The target was a DUF3221 domain-containing protein from Paenibacillus, possibly a single domain of it: MKPLLLALLIAMAFTTGCTTSSQKAEPQNKEQNNDSEEFRIDEGRIVEKTMRWENTYLVLLIPNLSKEEVMTKTRNQLVEENKEQDIAYYFVDKKLYNTLDIGQQVRVKAELHQLEPYPPIRSAIKLEVLE

The starting design was a 65-residue minibinder: QRYLRIKFKSLKEILYYFKMAYRQIVRSARASGLGLDDPEVLAELRSLFREMMEEMREFLREQQQ

Folding the sequences together gives this model.
């Protein structure tokens, strides 16, 4: 398969609701993905940086956690002790991922939709390091 | 550091997981002033697609029990 053809298939697979089909466009309203219009604001301390695949970059945040706790306890210990908190993974891009460190306090703007393993997985729109 | 472990319940979940990753690549490209025709962006997208197909293949293999 030619690289260009593969790239076209990838773009088609990932486009949401925006199809410019033939000139005989359906009168159907193309459902715009409105996830970016609504969002959540979360805060927490980075406990883990991880990947599942080479192109999927995630950080685990735990709210209301001190830097000392992150530096003295294991990830599993922290998650278990803080289950009542809004713990979640956040997708970030590779460039941002490489600037982040375990123990930082961050504020993240994220899409409302999430995948619901435990911890849930959210997608960051923007992330700000607070300390 | 441990790799993220997810047990996907459907092909739809796998697709959405990789859609989130795709959005991150596109956001990064846009922030750098790059289009999807940029060779490095295309290489990232191709690699992501390969990973998604492998994930789906593993899922279907497990369902054939």

The site centred on the target's strands and adjoining loops. The binder's N-terminal loop ran alongside target M51 and R52, its first helix lay across target F91, L115 and I121, and its second helix met the target's R52–N55 loop and the helix carrying I10 and F14. All structures and binding outcomes here were computed, not measured.

## Candidate 1: R2N and S47E

Binder R2, in the N-terminal loop, had no lasting contact, while S47 in helix 2 hydrogen-bonded to target N55. The predicted effect was positive, and this became the parent sequence. N2 formed a backbone hydrogen bond with target T50, whereas E47 only grazed target N55. Better anchoring of the loop may have helped, although neither mutation was tested alone.

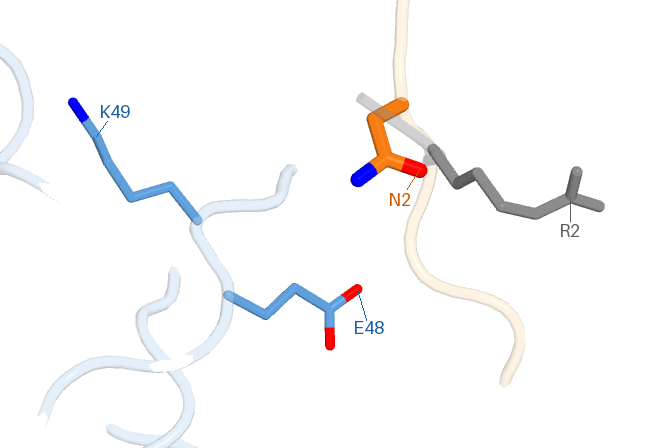
R2N near target E48 and K49, with the old side chain gray (overlaid on the new pose), the new one orange and target residues blue. Only one of the repeated predictions is pictured each time, with dashes for its possible hydrogen bonds; the discussion ignores those that don't recur across predictions.

## Candidate 2: K19Q and L34I

Neither K19 in helix 1 nor the loop residue L34 consistently touched the target. Predicted binding was essentially unchanged, so the parent sequence stayed. Q19 lay against target F14 and hydrogen-bonded to its backbone, while I34 remained unengaged. The added contacts brought no evident benefit.

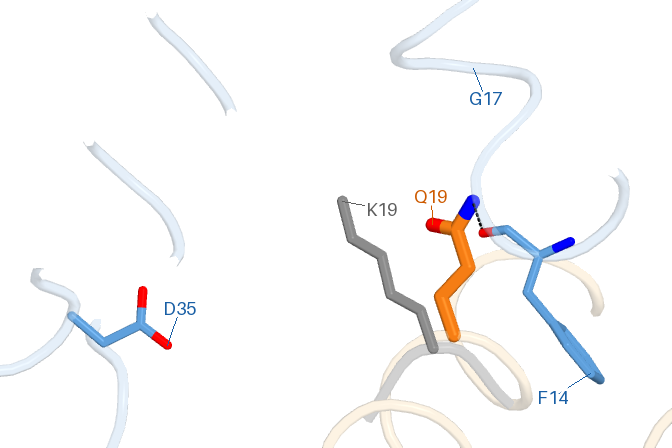
K19Q with target F14, G17 and D35.

## Candidate 3: Y16T and F18Y

In helix 1, Y16 rested on target H113 and L115, and F18 on target W53. The pair was predicted to stabilize the complex and was carried forward. T16 kept only target L115, Y18 moved onto target T56, and binder Y3 picked up target W53. A smaller residue at 16 and a more polar ring at 18 may together have seated the helix better.

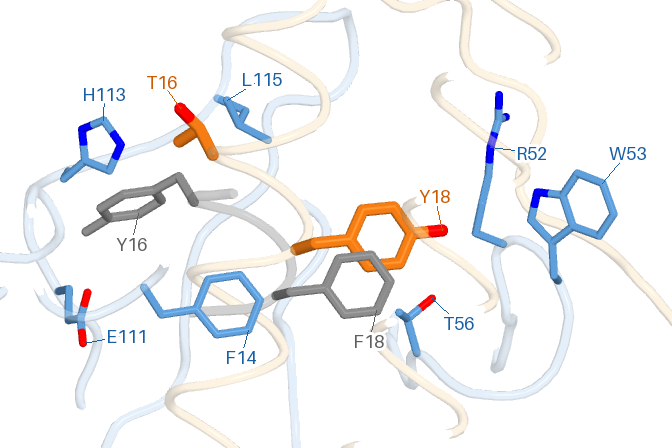
Y16T and F18Y with target W53, T56, H113 and L115.

## Candidate 4: E51Y and E55L

From helix 2, E51 hydrogen-bonded to the target's W53–N55 backbone and N55 side chain, while E55 formed a salt bridge with target R52 and a hydrogen bond with W53. This candidate severely underperformed in silico. It had no reliable bound structure, plausibly because neither tyrosine nor leucine could replace a carboxylate against that loop.

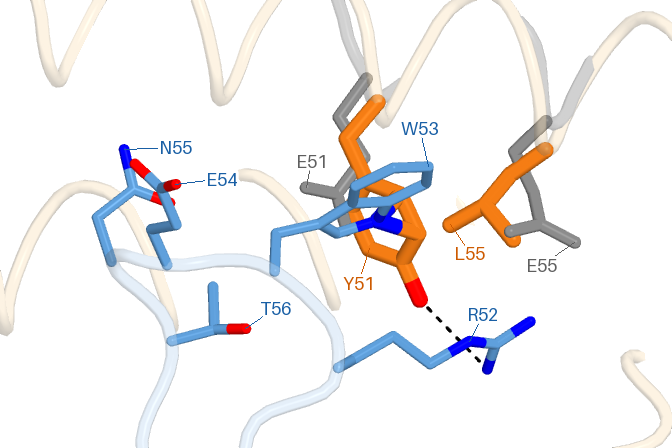
E51Y and E55L beside target R52 through T56.

## Candidate 5: Q24E and L48T

Q24 in helix 1 hydrogen-bonded to target S123 and the backbone of F91, D93 and A124; L48 in helix 2 leaned on target N55. The predicted effect was strongly negative, and the binder could not be placed with confidence. Glutamate lacks glutamine's amide donor and would bring a charge near target D93, a likely problem, though L48T may also have contributed.

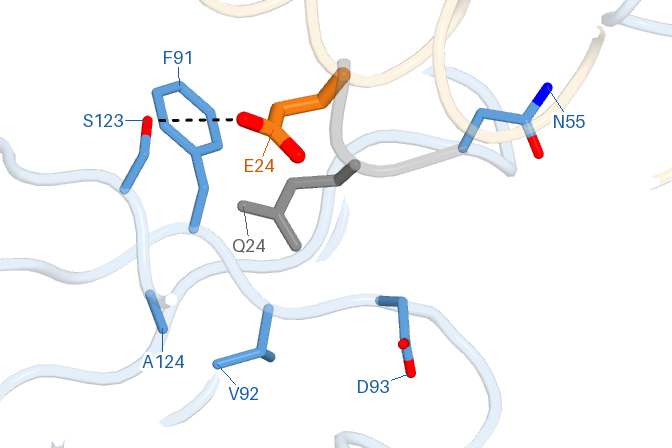
Q24E among target F91, D93, S123 and A124.

## Candidate 6: Y17R and R27H

In helix 1, Y17 nestled among target R52, T56, F91, L115 and I121, and R27 formed salt bridges with target D35 and E111. The mutations were predicted to weaken binding greatly, leaving no dependable model of the complex. Arginine probably suited the largely hydrophobic pocket beside target R52 poorly, and the shorter, mostly neutral histidine would struggle to keep the salt bridges.

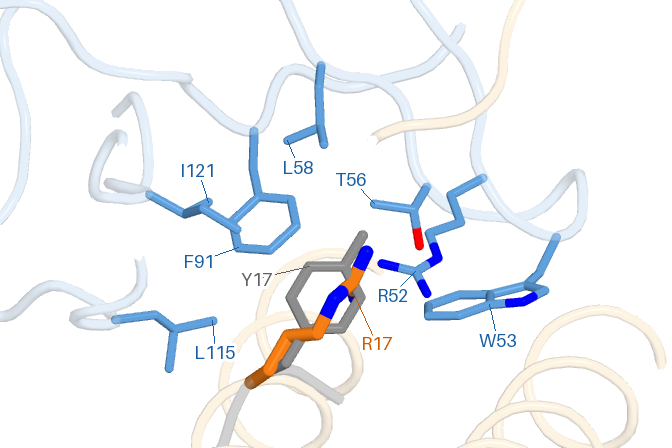
Y17R among target R52, T56, F91, L115 and I121.

## Candidate 7: M20E and R50I

M20 in helix 1 covered target F91, I121 and R122, whereas R50 in helix 2 had no regular partner. The pair was predicted to destabilize the complex severely. The binding mode became uncertain, but burying a charge at position 20 seemed the likelier cause.

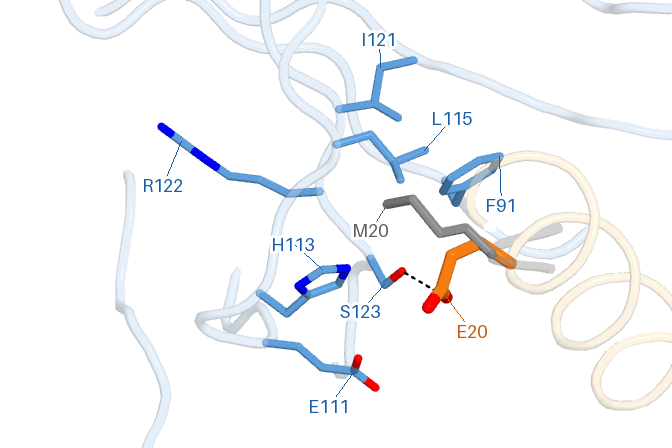
M20E with target F91, I121 and R122.

## Candidate 8: I6V and E47D

Binder I6 made a backbone hydrogen bond with target R52, and E47 just brushed target N55. The predicted effect was neutral, and neither mutation was kept. Both contacts survived, consistent with neither needing the longer side chain.

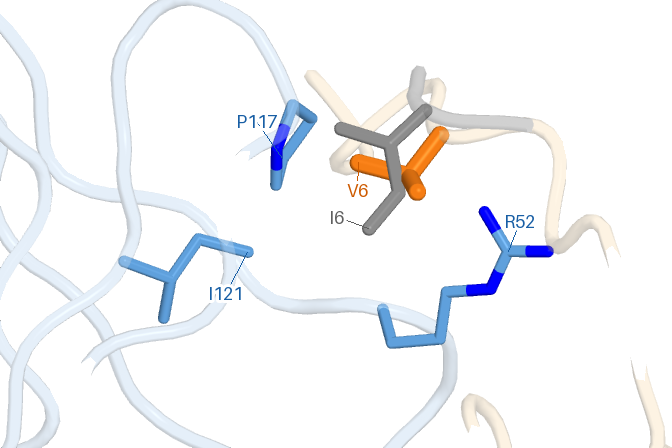
I6V near target R52, P117 and I121.

## Candidate 9: A21R and R23V

On helix 1, A21 sat against target T56 and F91, and R23 paired with target E111. The candidate underperformed by a wide margin in silico, and no trustworthy placement emerged. Arginine may have been too large for the alanine's space, and valine could not form the salt bridge.

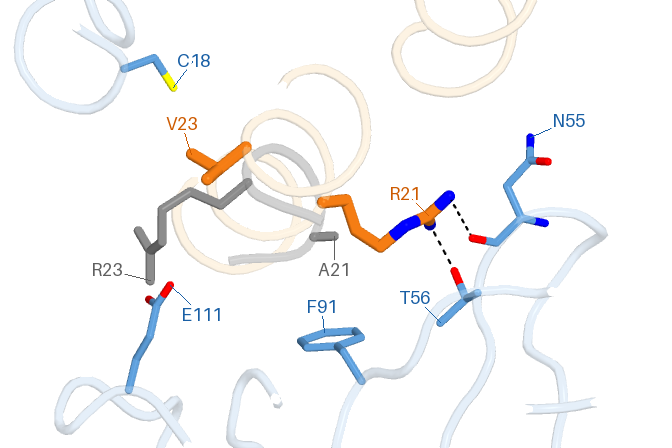
A21R and R23V with target T56, F91 and E111.

## Candidate 10: A21V and S28G

A21, against target T56 and F91, was now changed together with S28, which touched target D93 from farther along helix 1. A large negative effect was predicted. V21 kept only target F91, G28 scarcely reached target D93, and the binder's N-terminal loop lost backbone hydrogen bonds with target T50 and R52. Either valine's branched bulk or glycine's flexibility could have disturbed the helix.

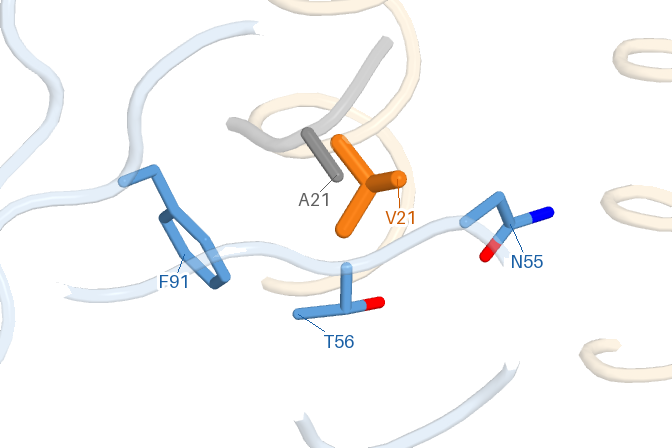
A21V beside target N55, T56 and F91.

## Candidate 11: L4M and E44P

Binder L4 made backbone hydrogen bonds along target T50–R52 and touched T50 and Y89; E44 in helix 2 skimmed target K94. The candidate performed about like the parent sequence in silico and was not adopted. M4 additionally packed against target R52, L58 and I121, while P44 grazed target N55. Losses elsewhere, including helix 1 contacts with target T56, may have offset the gains.

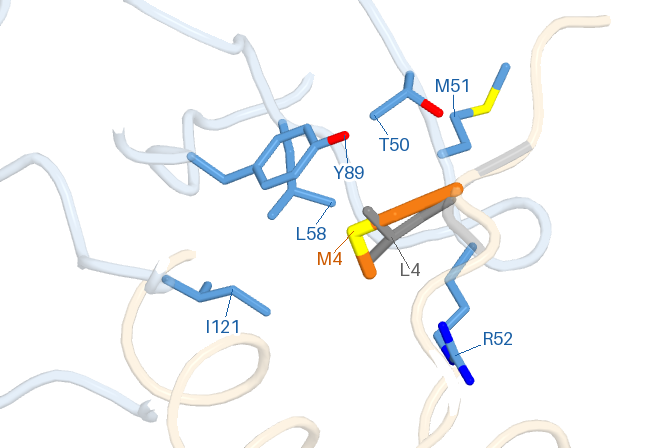
L4M with target T50, R52, L58, Y89 and I121.

## Candidate 12: Y18H and E58Q

Binder Y18 lay on target T56, and E58 in helix 2 on target W53. These mutations were predicted to weaken binding sharply. H18 had no persistent contact and Q58 hardly met target W53, so loosened packing around that target loop was a plausible cause.

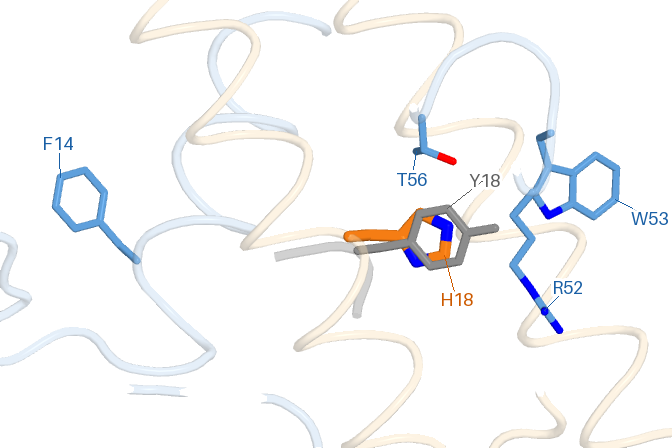
Y18H near target F14, W53 and T56.

## Candidate 13: E13Y and E47H

E13 in helix 1 touched target L115, and binder E47 lay at the fringe of target N55. The pair was predicted to destabilize the complex substantially. Yet Y13 kept target L115 and added a hydrogen bond to the E116 backbone, while H47 stayed marginal. The contacts did not explain the result.

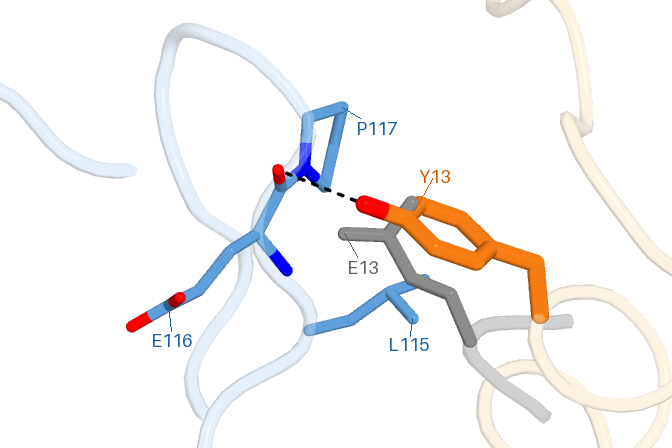
E13Y beside target L115, E116 and P117.

## Candidate 14: S28P and F49Q

Binder S28 contacted target D93, and F49 in helix 2 rested on target I10. In silico, this candidate fell far short of the parent sequence. The binder shifted, with P28 still on target D93 but Q49 disengaged. Proline may have distorted helix 1, and glutamine was probably a poor match for the hydrophobic target helix.

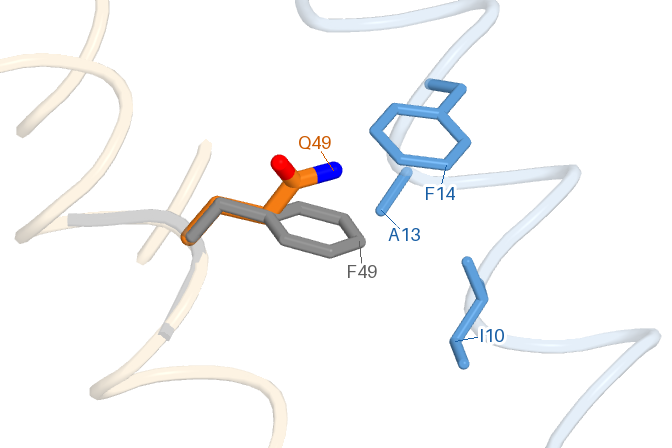
F49Q near target I10, A13 and F14, with the old binder overlaid on the new pose.

## Candidate 15: Y17F and S28G

Binder Y17 occupied the pocket of target R52, T56, F91, L115 and I121, hydrogen-bonding to T56, while binder S28 touched target D93. The mutations were predicted to strengthen binding, and both entered the parent sequence. F17 kept all the pocket partners without the hydrogen bond, G28 barely reached target D93, and binder N2 and R27 gained hydrogen bonds. The ring apparently mattered more than its hydroxyl. Since S28G was acceptable here, A21V became the likelier culprit in candidate 10.

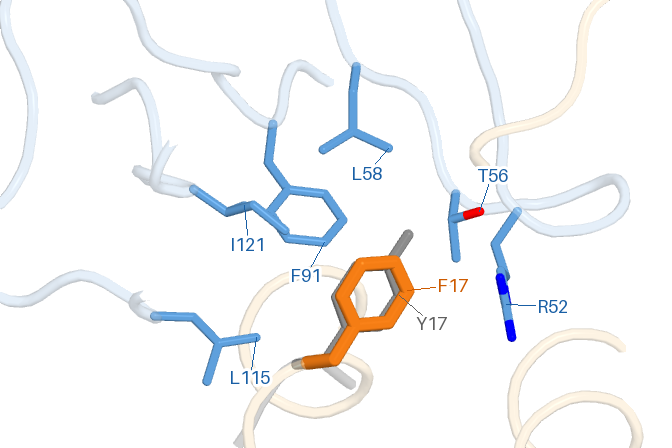
Y17F among target R52, T56, F91, L115 and I121.

## Candidate 16: F17L and E47R

Binder F17 filled that same pocket, and E47 only skirted target N55. The predicted effect was negative. L17 retained just target F91 and L115, although R47 gained a hydrogen bond to target N55. Leucine probably filled the pocket less well than an aromatic ring.

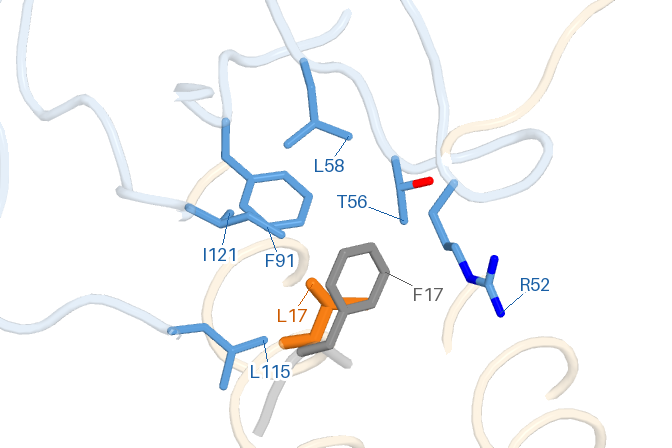
F17L among target R52, T56, F91, L115 and I121.

## Candidate 17: E13D and E55M

Binder E13 lightly touched target L115 and P117, while E55 held target R52 by a salt bridge and W53 by a hydrogen bond. This pair heavily underperformed in silico. D13 settled on target L115, and M55 lay against target R52 with neither polar interaction. As in candidate 4, losing the carboxylate at 55 was a likely cause, though that change was never isolated.

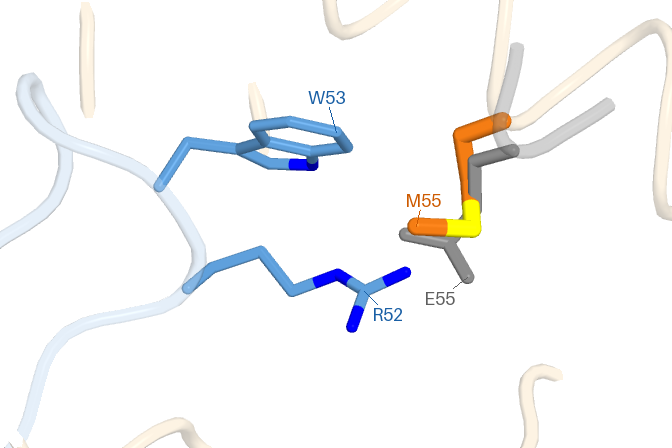
E55M beside target R52 and W53.

## Candidate 18: I6Q and Y22W

Binder I6 had its backbone hydrogen bond with target R52, and Y22 in helix 1 leaned on target F14. The changes were predicted to destabilize the complex. Q6 kept the bond and reached target P117, while W22 traded target F14 for L9. The larger ring may have fitted the target helix less well.

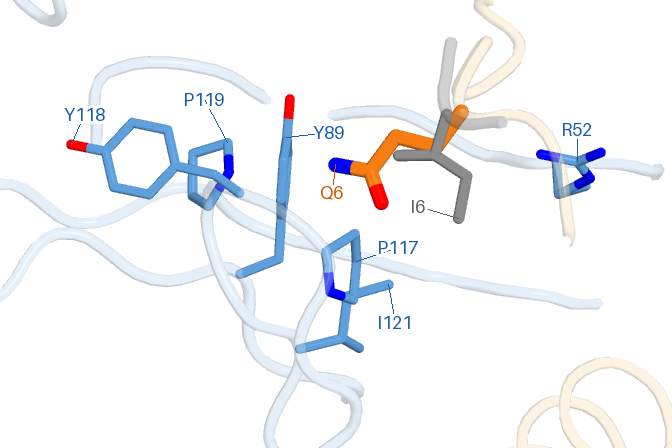
I6Q near target R52, Y89, P117 and I121.

## Candidate 19: L15T and R46L

L15 in helix 1 grazed target A13, and R46 in helix 2 lay on target L6. No appreciable change in binding was predicted, and the parent sequence stood. T15 made no stable contact and L46 moved to target I10, suggesting some tolerance at this edge.

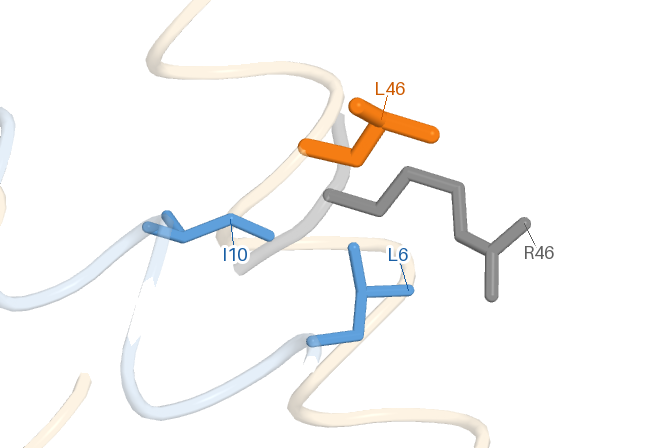
R46L with target L6 and I10.

## The final design and what the target wants

The best design was candidate 15, which carried R2N, Y16T, Y17F, F18Y, S28G and S47E: QNYLRIKFKSLKEILTFYKMAYRQIVRGARASGLGLDDPEVLAELRELFREMMEEMREFLREQQQ

It far outperformed the starting design in silico, and its interface was modelled with confidence.

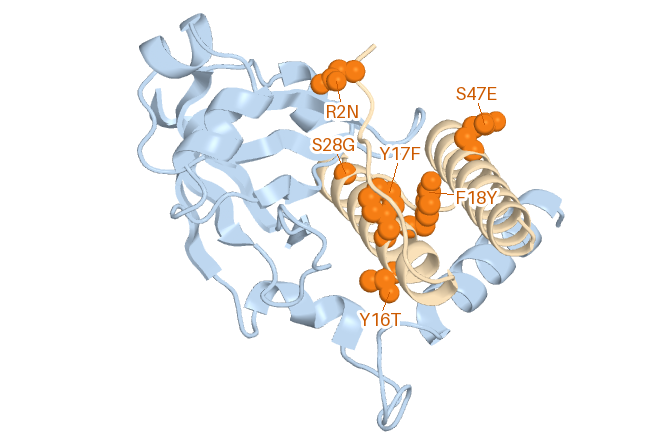
The final complex, with the target pale blue, the binder pale orange and side chains that differ from the start as orange spheres.

The predictions favored a hydrophobic centre on binder helix 1: an aromatic ring at 17 and methionine at 20 over target F91, L115 and I121, a small alanine at 21, and tyrosine at 18 against target T56. Around it they favored specific polar partners, with binder Q24 bonding to the target backbone, R23 and R27 pairing with target E111, and binder E51 and E55 gripping the target's R52–N55 loop. The binder's N-terminal loop added hydrogen bonds along target E48–R52, while binder Y22, L48, F49 and M52 covered target I10 and F14.

Because mutations came in pairs, these individual preferences remained inferences. The predictions argued against charge at binder positions 17, 20 or 24, extra bulk at 21, proline at 28 combined with a polar residue at 49, and replacing the carboxylates that faced the target loop.